Student: How does this nanobody sit on its target, an Hsp20/alpha crystallin family protein from Actinomycetes?

Target: MPAADVSETDAAYIVEIELPGVHREDVDVELDGNELVVTGEVKEKKREGLLRRRTRRVGNFEYRVTLPGDFRPDDVEASLAHGVLTIQVPKAQTTKHSKIEVSESSSK

Starting nanobody: EVQLQASGGGLVQAGGSLRLSCAASRSSVVILSRGWYRQAPGKQRELVASIRGSGRTIYPDSVKGRFAISRDNAENTVYLQMNSLKPEDTAVYYCNTETFSGRDFWGQGTQVTVSS

Folding the sequences together gives this model.
């Protein structure tokens, strides 16, 4: 299971997963109910030269996390850069107008 | 599997407008972009508009300023507003979704014909 961090802002859950050497076409992202599931494969590189030491993991990986609360699955963003897959899952806004408009305007 | 249903095509005079709709089925697969492509006879399929989860949009220069993509997440639907239509916009329009890994799901095409 790859190393990962989950953080939370006022607007979103942010999941950062370490996937060094993984190409985006080998990564699947699913959101099943409240569970974020990231699966894929670290493929063995073709190399020029003689392999003298091998310590990198290859093969299939899976990361699962249950996100608290409600969220908007259609607004998910993901990117893979510098060996880190970053997934942004926006929170649902069940009281959007009250939170944005009323608390700032009314309480003054 | 994501099923897509496109509608809204038709015949319109040059300078006119059309609005295309593309409804999508529920899926556990995370969709990172939704968009529209078109293919005119004898030409390759080309991107017309895409929209990401952030709301960021992409348009080629040929339609920029004339076409606008939007979405309604409650109806799981994206729209393409096509304004100032030209005969060169005549094509079959296809809606599309793309996963992070680059898998594509396509709707049936809808014909748009722009007469002079």

Tutor: All structures and binding outcomes here are computed, not measured. Numbering runs sequentially along each chain. In the binder's CDR1, S28 and V30 form backbone hydrogen bonds with the target's strand residues L31 and V29. CDR3's F100 lies against target R24, V27, V29, A78, S79, L80 and L85. Binder R103 and framework R71 form salt bridges with target D28 and D75, respectively.

Student: Does I31F+G53D+S54R+F100I leave affinity intact?

Tutor: No, predicted affinity drops sharply, and no reliable pose emerges. Binder S54 had hydrogen-bonded to target E77, and F100 covered a largely hydrophobic patch. Losing that ring, or placing D53 near the target's acidic D74 and D75, could hurt, but the substitutions cannot be separated.

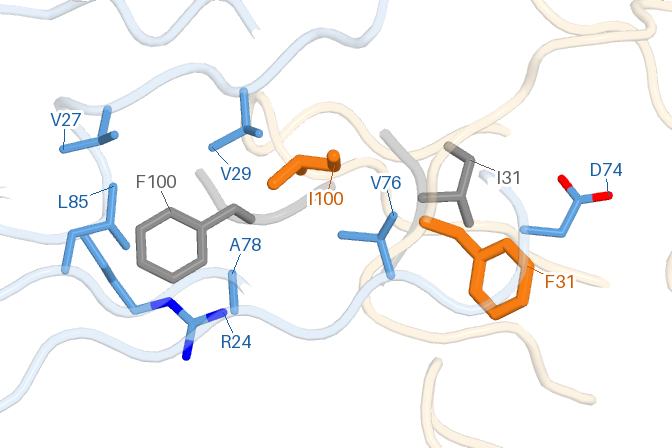
F100I and I31F overlaid on the earlier pose near target V27, V29, V76 and L85, with old side chains gray, new ones orange and target residues blue. Dashes in these pictures mark polar contacts in a single prediction; the text goes by what most predictions agree on, which may be fewer bonds.

Student: Would S28T+V30I+G53N+I58N leave binding unaffected?

Tutor: No, predicted binding rises, making this the best design so far. In CDR2, N53 hydrogen-bonds to the backbone of target D74 and V76, which glycine only grazed. Binder T28 adds a hydrogen bond to target E30, I30 keeps valine's contacts, and position 58 stays clear. The new bonds may outweigh the one binder S54 loses to target E77.

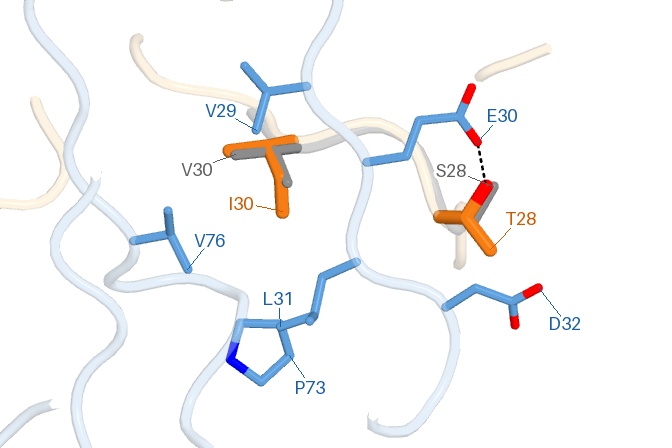
V30I and S28T beside target V29, E30, L31 and D32.

Student: Is N53T+S101E a gain or a loss?

Tutor: Seemingly a large predicted loss, with no dependable pose. Threonine removes the amide of binder N53, while glutamate puts negative charge where S101 touched target E25 and hydrogen-bonded to D28. Either could be responsible.

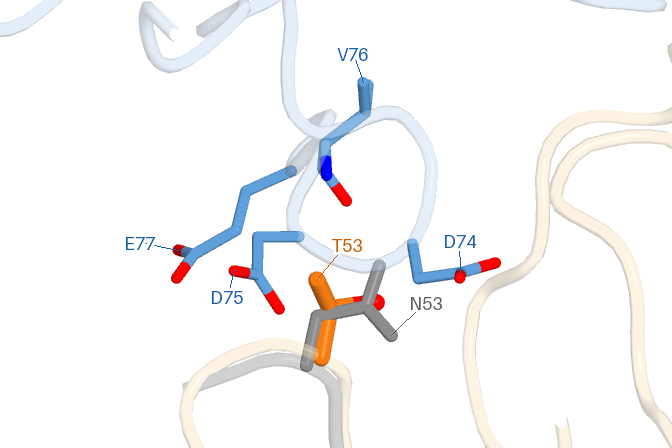
N53T overlaid on the earlier pose near target D74, D75, V76 and E77.

Student: Does I30V+F100L retain, exceed or fall short of the best design so far?

Tutor: Its predicted binding falls far short, and its placement is uncertain. Valine at binder position 30 made the same contacts in the starting design, so suspicion falls on leucine, which is smaller than the F100 ring.

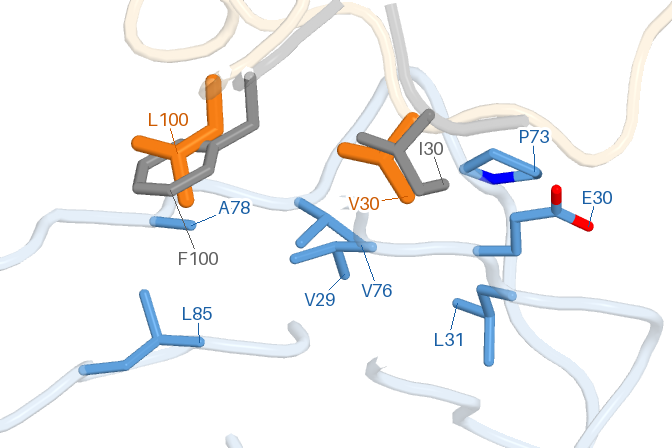
F100L and I30V with target V29, L31, V76, A78 and L85.

Student: Does affinity survive V29I+S54L+F100L+R103P?

Tutor: No, predicted affinity falls steeply, without a credible pose. Binder V29 had rested on target E30, while S54 and R103 made only glancing contacts. The ring is gone again, and proline may also distort CDR3.

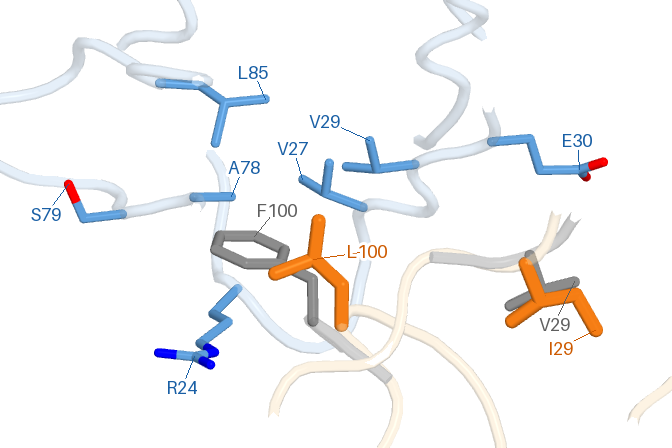
F100L and V29I overlaid on the earlier pose near target V27, V29, E30 and A78.

Student: Is it true that V29I+L32I+F100L+R103K makes no difference?

Tutor: No, modelled binding drops greatly. Binder L100 keeps the backbone hydrogen bond to target R24 but packs against only V27 and A78, suggesting leucine underfills the patch. Binder I29 and I32 merely brush the target, and K103 has no lasting contact.

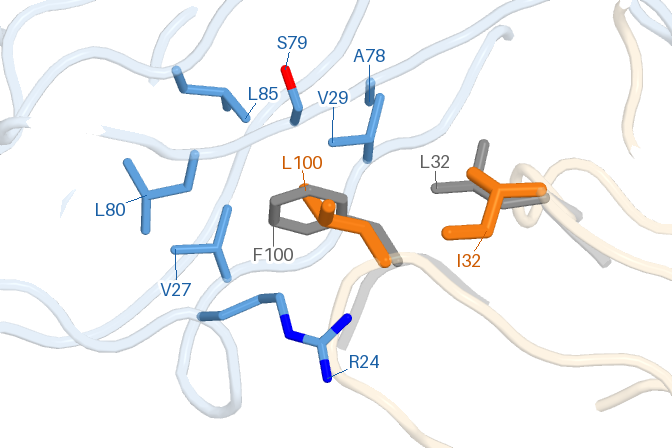
F100L and L32I with target R24, V27, A78 and L85.

Student: Is L32I alone a gain or a loss?

Tutor: A predicted gain, and it becomes the best design so far. In CDR1, leucine grazed target R24, V76, E77 and A78, while isoleucine grazes only R24. The contacts do not explain the improvement.

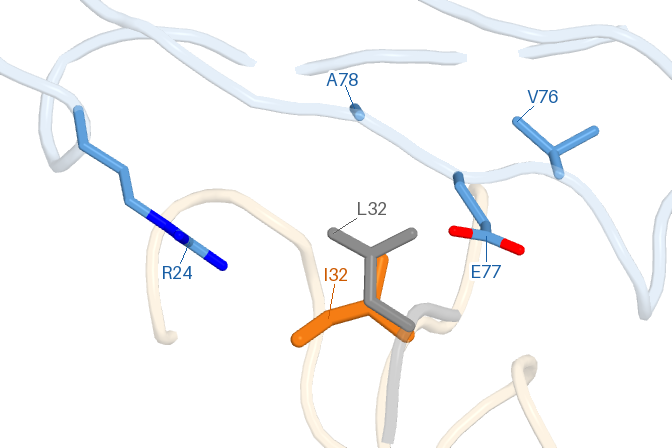
L32I near target R24, V76, E77 and A78.

Student: How does T28P+I30V compare with that design?

Tutor: It retains about the same predicted binding and is not adopted. Binder P28 loses the hydrogen bond to target E30, and V30 loses packing against target L31. Both backbone bonds to the strand survive, which may matter more.

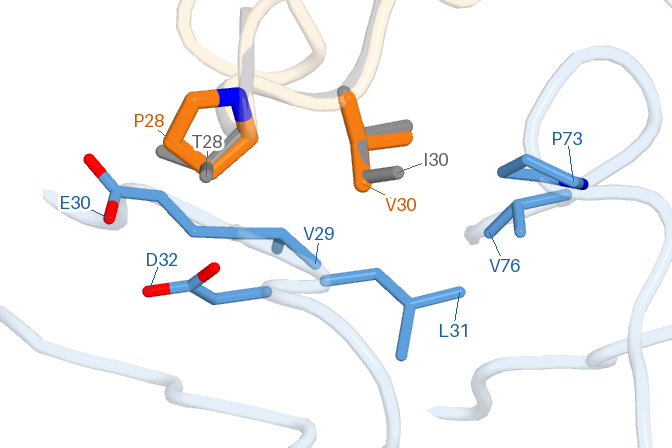
I30V and T28P along target V29, E30, L31 and D32.

Student: Does R34K+D104Q leave affinity intact?

Tutor: Predicted affinity actually increases, so this is now the best design so far. In CDR1, K34 keeps arginine's salt bridge with target D74, while CDR3 position 104 has no stable contact either way. Removing a negative charge might suit this acidic surface, but neither substitution is isolated.

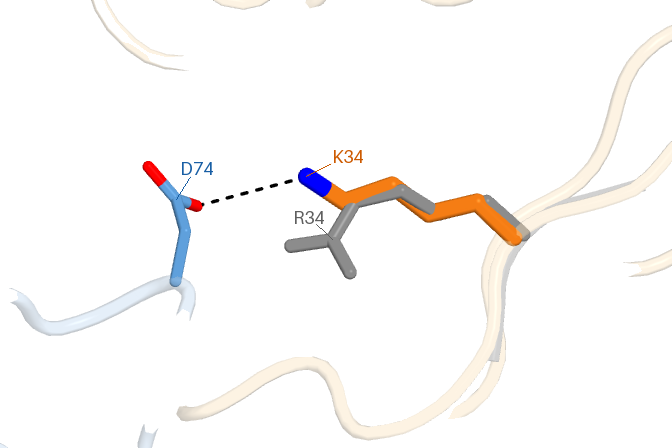
R34K beside target D74.

Student: Would T28K leave binding unaffected?

Tutor: Yes, predicted binding is essentially unaffected, and T28 stays. Lysine trades the hydrogen bond to target E30 for a salt bridge with D32, keeping the backbone bond to L31. The exchange appears even.

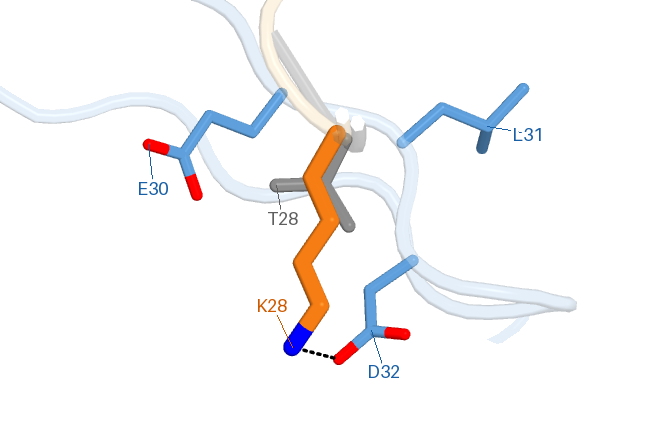
T28K beside target E30, L31 and D32.

Student: Is T28S+V29I+I30V+F100L a gain or a loss?

Tutor: A large predicted loss. Binder S28 keeps threonine's contacts, but I29 loosens from target E30 and V30 from target L31. Binder L100 packs against only target R24 and A78, again suggesting poor coverage, and binder R26 loses its salt bridge with target D74.

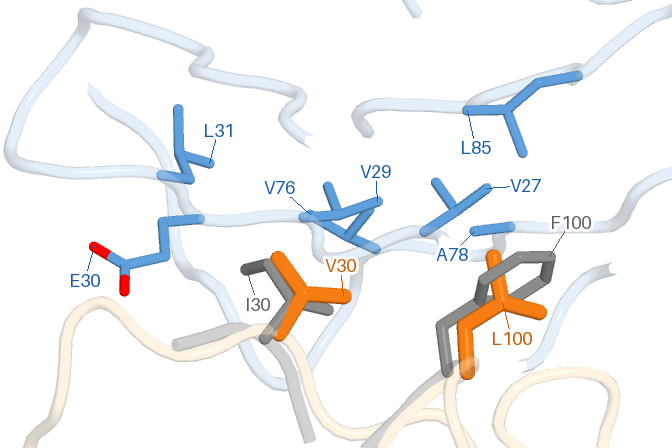
F100L and I30V with target V27, V29, L31, A78 and L85.

Student: Does T28G+S54T retain, exceed or fall short of the best design so far?

Tutor: It falls far short in predicted binding. Binder G28 keeps the backbone bond to target L31 but loses E30 and D32, while T54 packs more closely on target E77. Glycine's flexibility may loosen CDR1, though T54 could also be responsible.

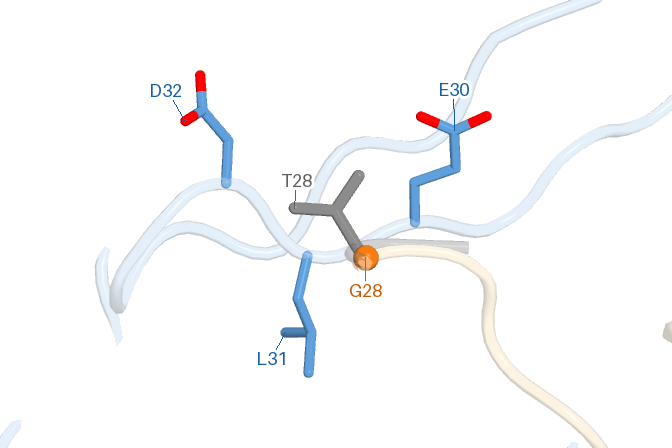
T28G beside target E30, L31 and D32.

Student: Does affinity hold with I30L+I32V+N53D+S54N?

Tutor: No, predicted affinity drops sharply. Binder D53 loses asparagine's bonds to the target backbone, and R71 loses its bonds to target D74 and D75, perhaps because aspartate is repelled there. Binder L30 also loses packing on target E30 and L31, while V32 and N54 make little or no contact.

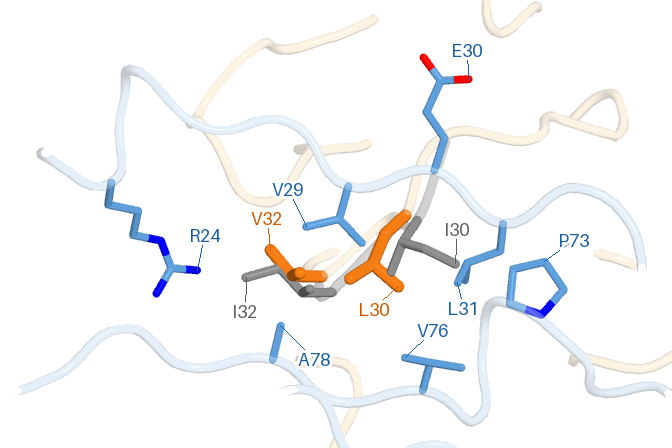
I30L and I32V with target R24, V29, E30, L31 and V76.

Student: Would I30T+F100L leave binding unchanged?

Tutor: No, expected binding drops greatly, with no trustworthy pose. Threonine introduces a hydroxyl where binder I30 met the target's hydrophobic V29, L31 and V76, and the F100 ring is removed too. Both could contribute.

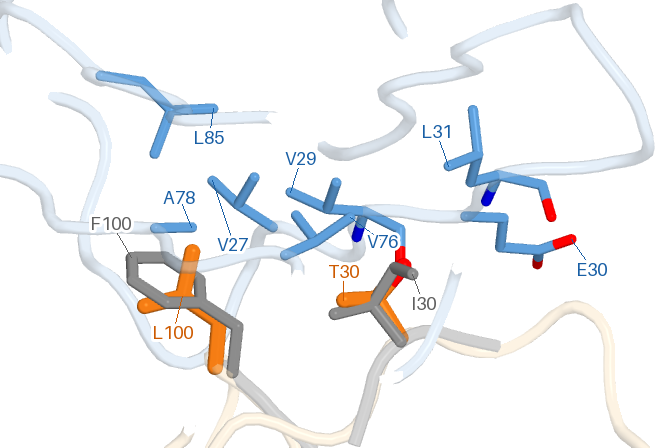
F100L and I30T with target V27, V29, L31, V76 and L85.

Student: Is R103E a gain or a loss?

Tutor: A large predicted loss. Arginine formed a salt bridge with target D28, whereas glutamate makes no sustained contact. This lone substitution suggests that reversing the charge replaces attraction with repulsion.

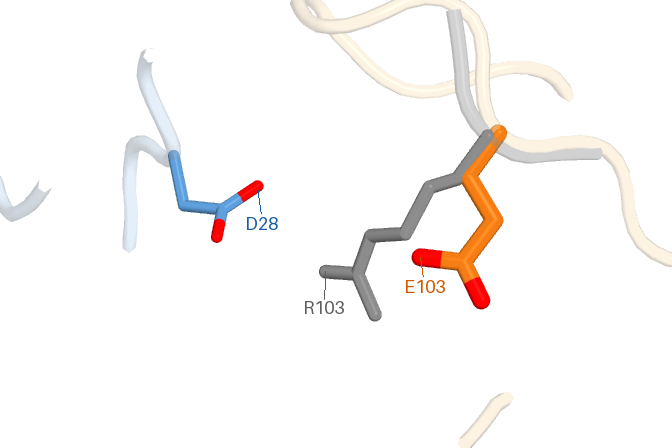
R103E near target D28.

Student: How does N53G+F100L compare with the best design so far?

Tutor: Its predicted binding falls far short. Binder G53 gives up the bonds to the backbone of target D74 and V76, and L100 packs against only target V27 and A78. New bonds from binder R52 and S54 to target E77 apparently cannot compensate.

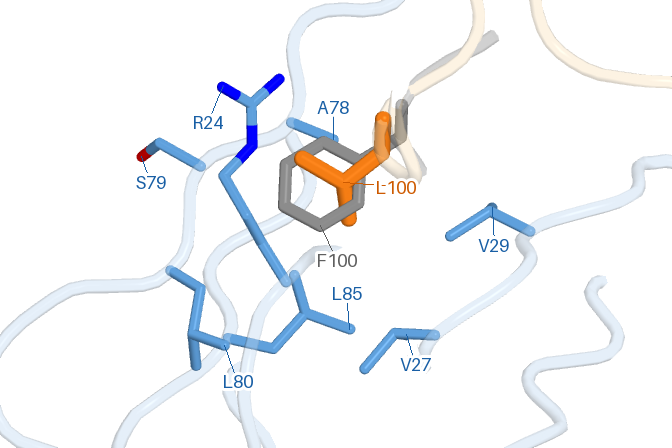
F100L with target R24, V27, V29, A78 and L85.

Student: Which design is best overall?

Tutor: The one carrying S28T+V30I+L32I+R34K+G53N+I58N+D104Q. It is predicted to bind far better than the start, with a confidently modelled interface.

Final nanobody: EVQLQASGGGLVQAGGSLRLSCAASRSTVIIISKGWYRQAPGKQRELVASIRNSGRTNYPDSVKGRFAISRDNAENTVYLQMNSLKPEDTAVYYCNTETFSGRQFWGQGTQVTVSS

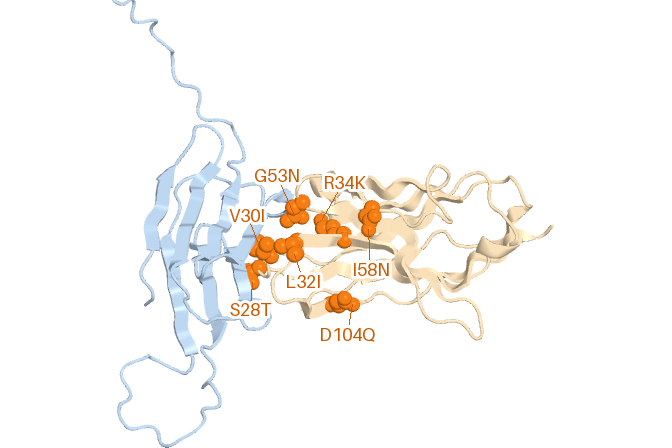
The final complex, with the target pale blue, the binder pale orange and side chains that differ from the start as orange spheres.

Student: What does this target want from a binder?

Tutor: The predictions favor phenylalanine at binder position 100, covering the patch around target V27, V29, A78 and L85. Every design with leucine or isoleucine there fares much worse, although always alongside other substitutions.

They also favor CDR1 backbone pairing with target V29 and L31, with a branched hydrophobic side chain, isoleucine or valine, at binder position 30. Position 28 accommodates threonine, lysine or proline, while glycine is suspect. Isoleucine beats leucine at 32, for reasons that remain unclear.

Around that core, the favored design uses N53 to hydrogen-bond to the target backbone and meets acidic residues with positive ones: binder R26 and K34 at target D74, R71 at D75, and R103 at D28. The predictions argue against negative charge facing these sites, clearly at binder position 103 and more tentatively at 53 and 101.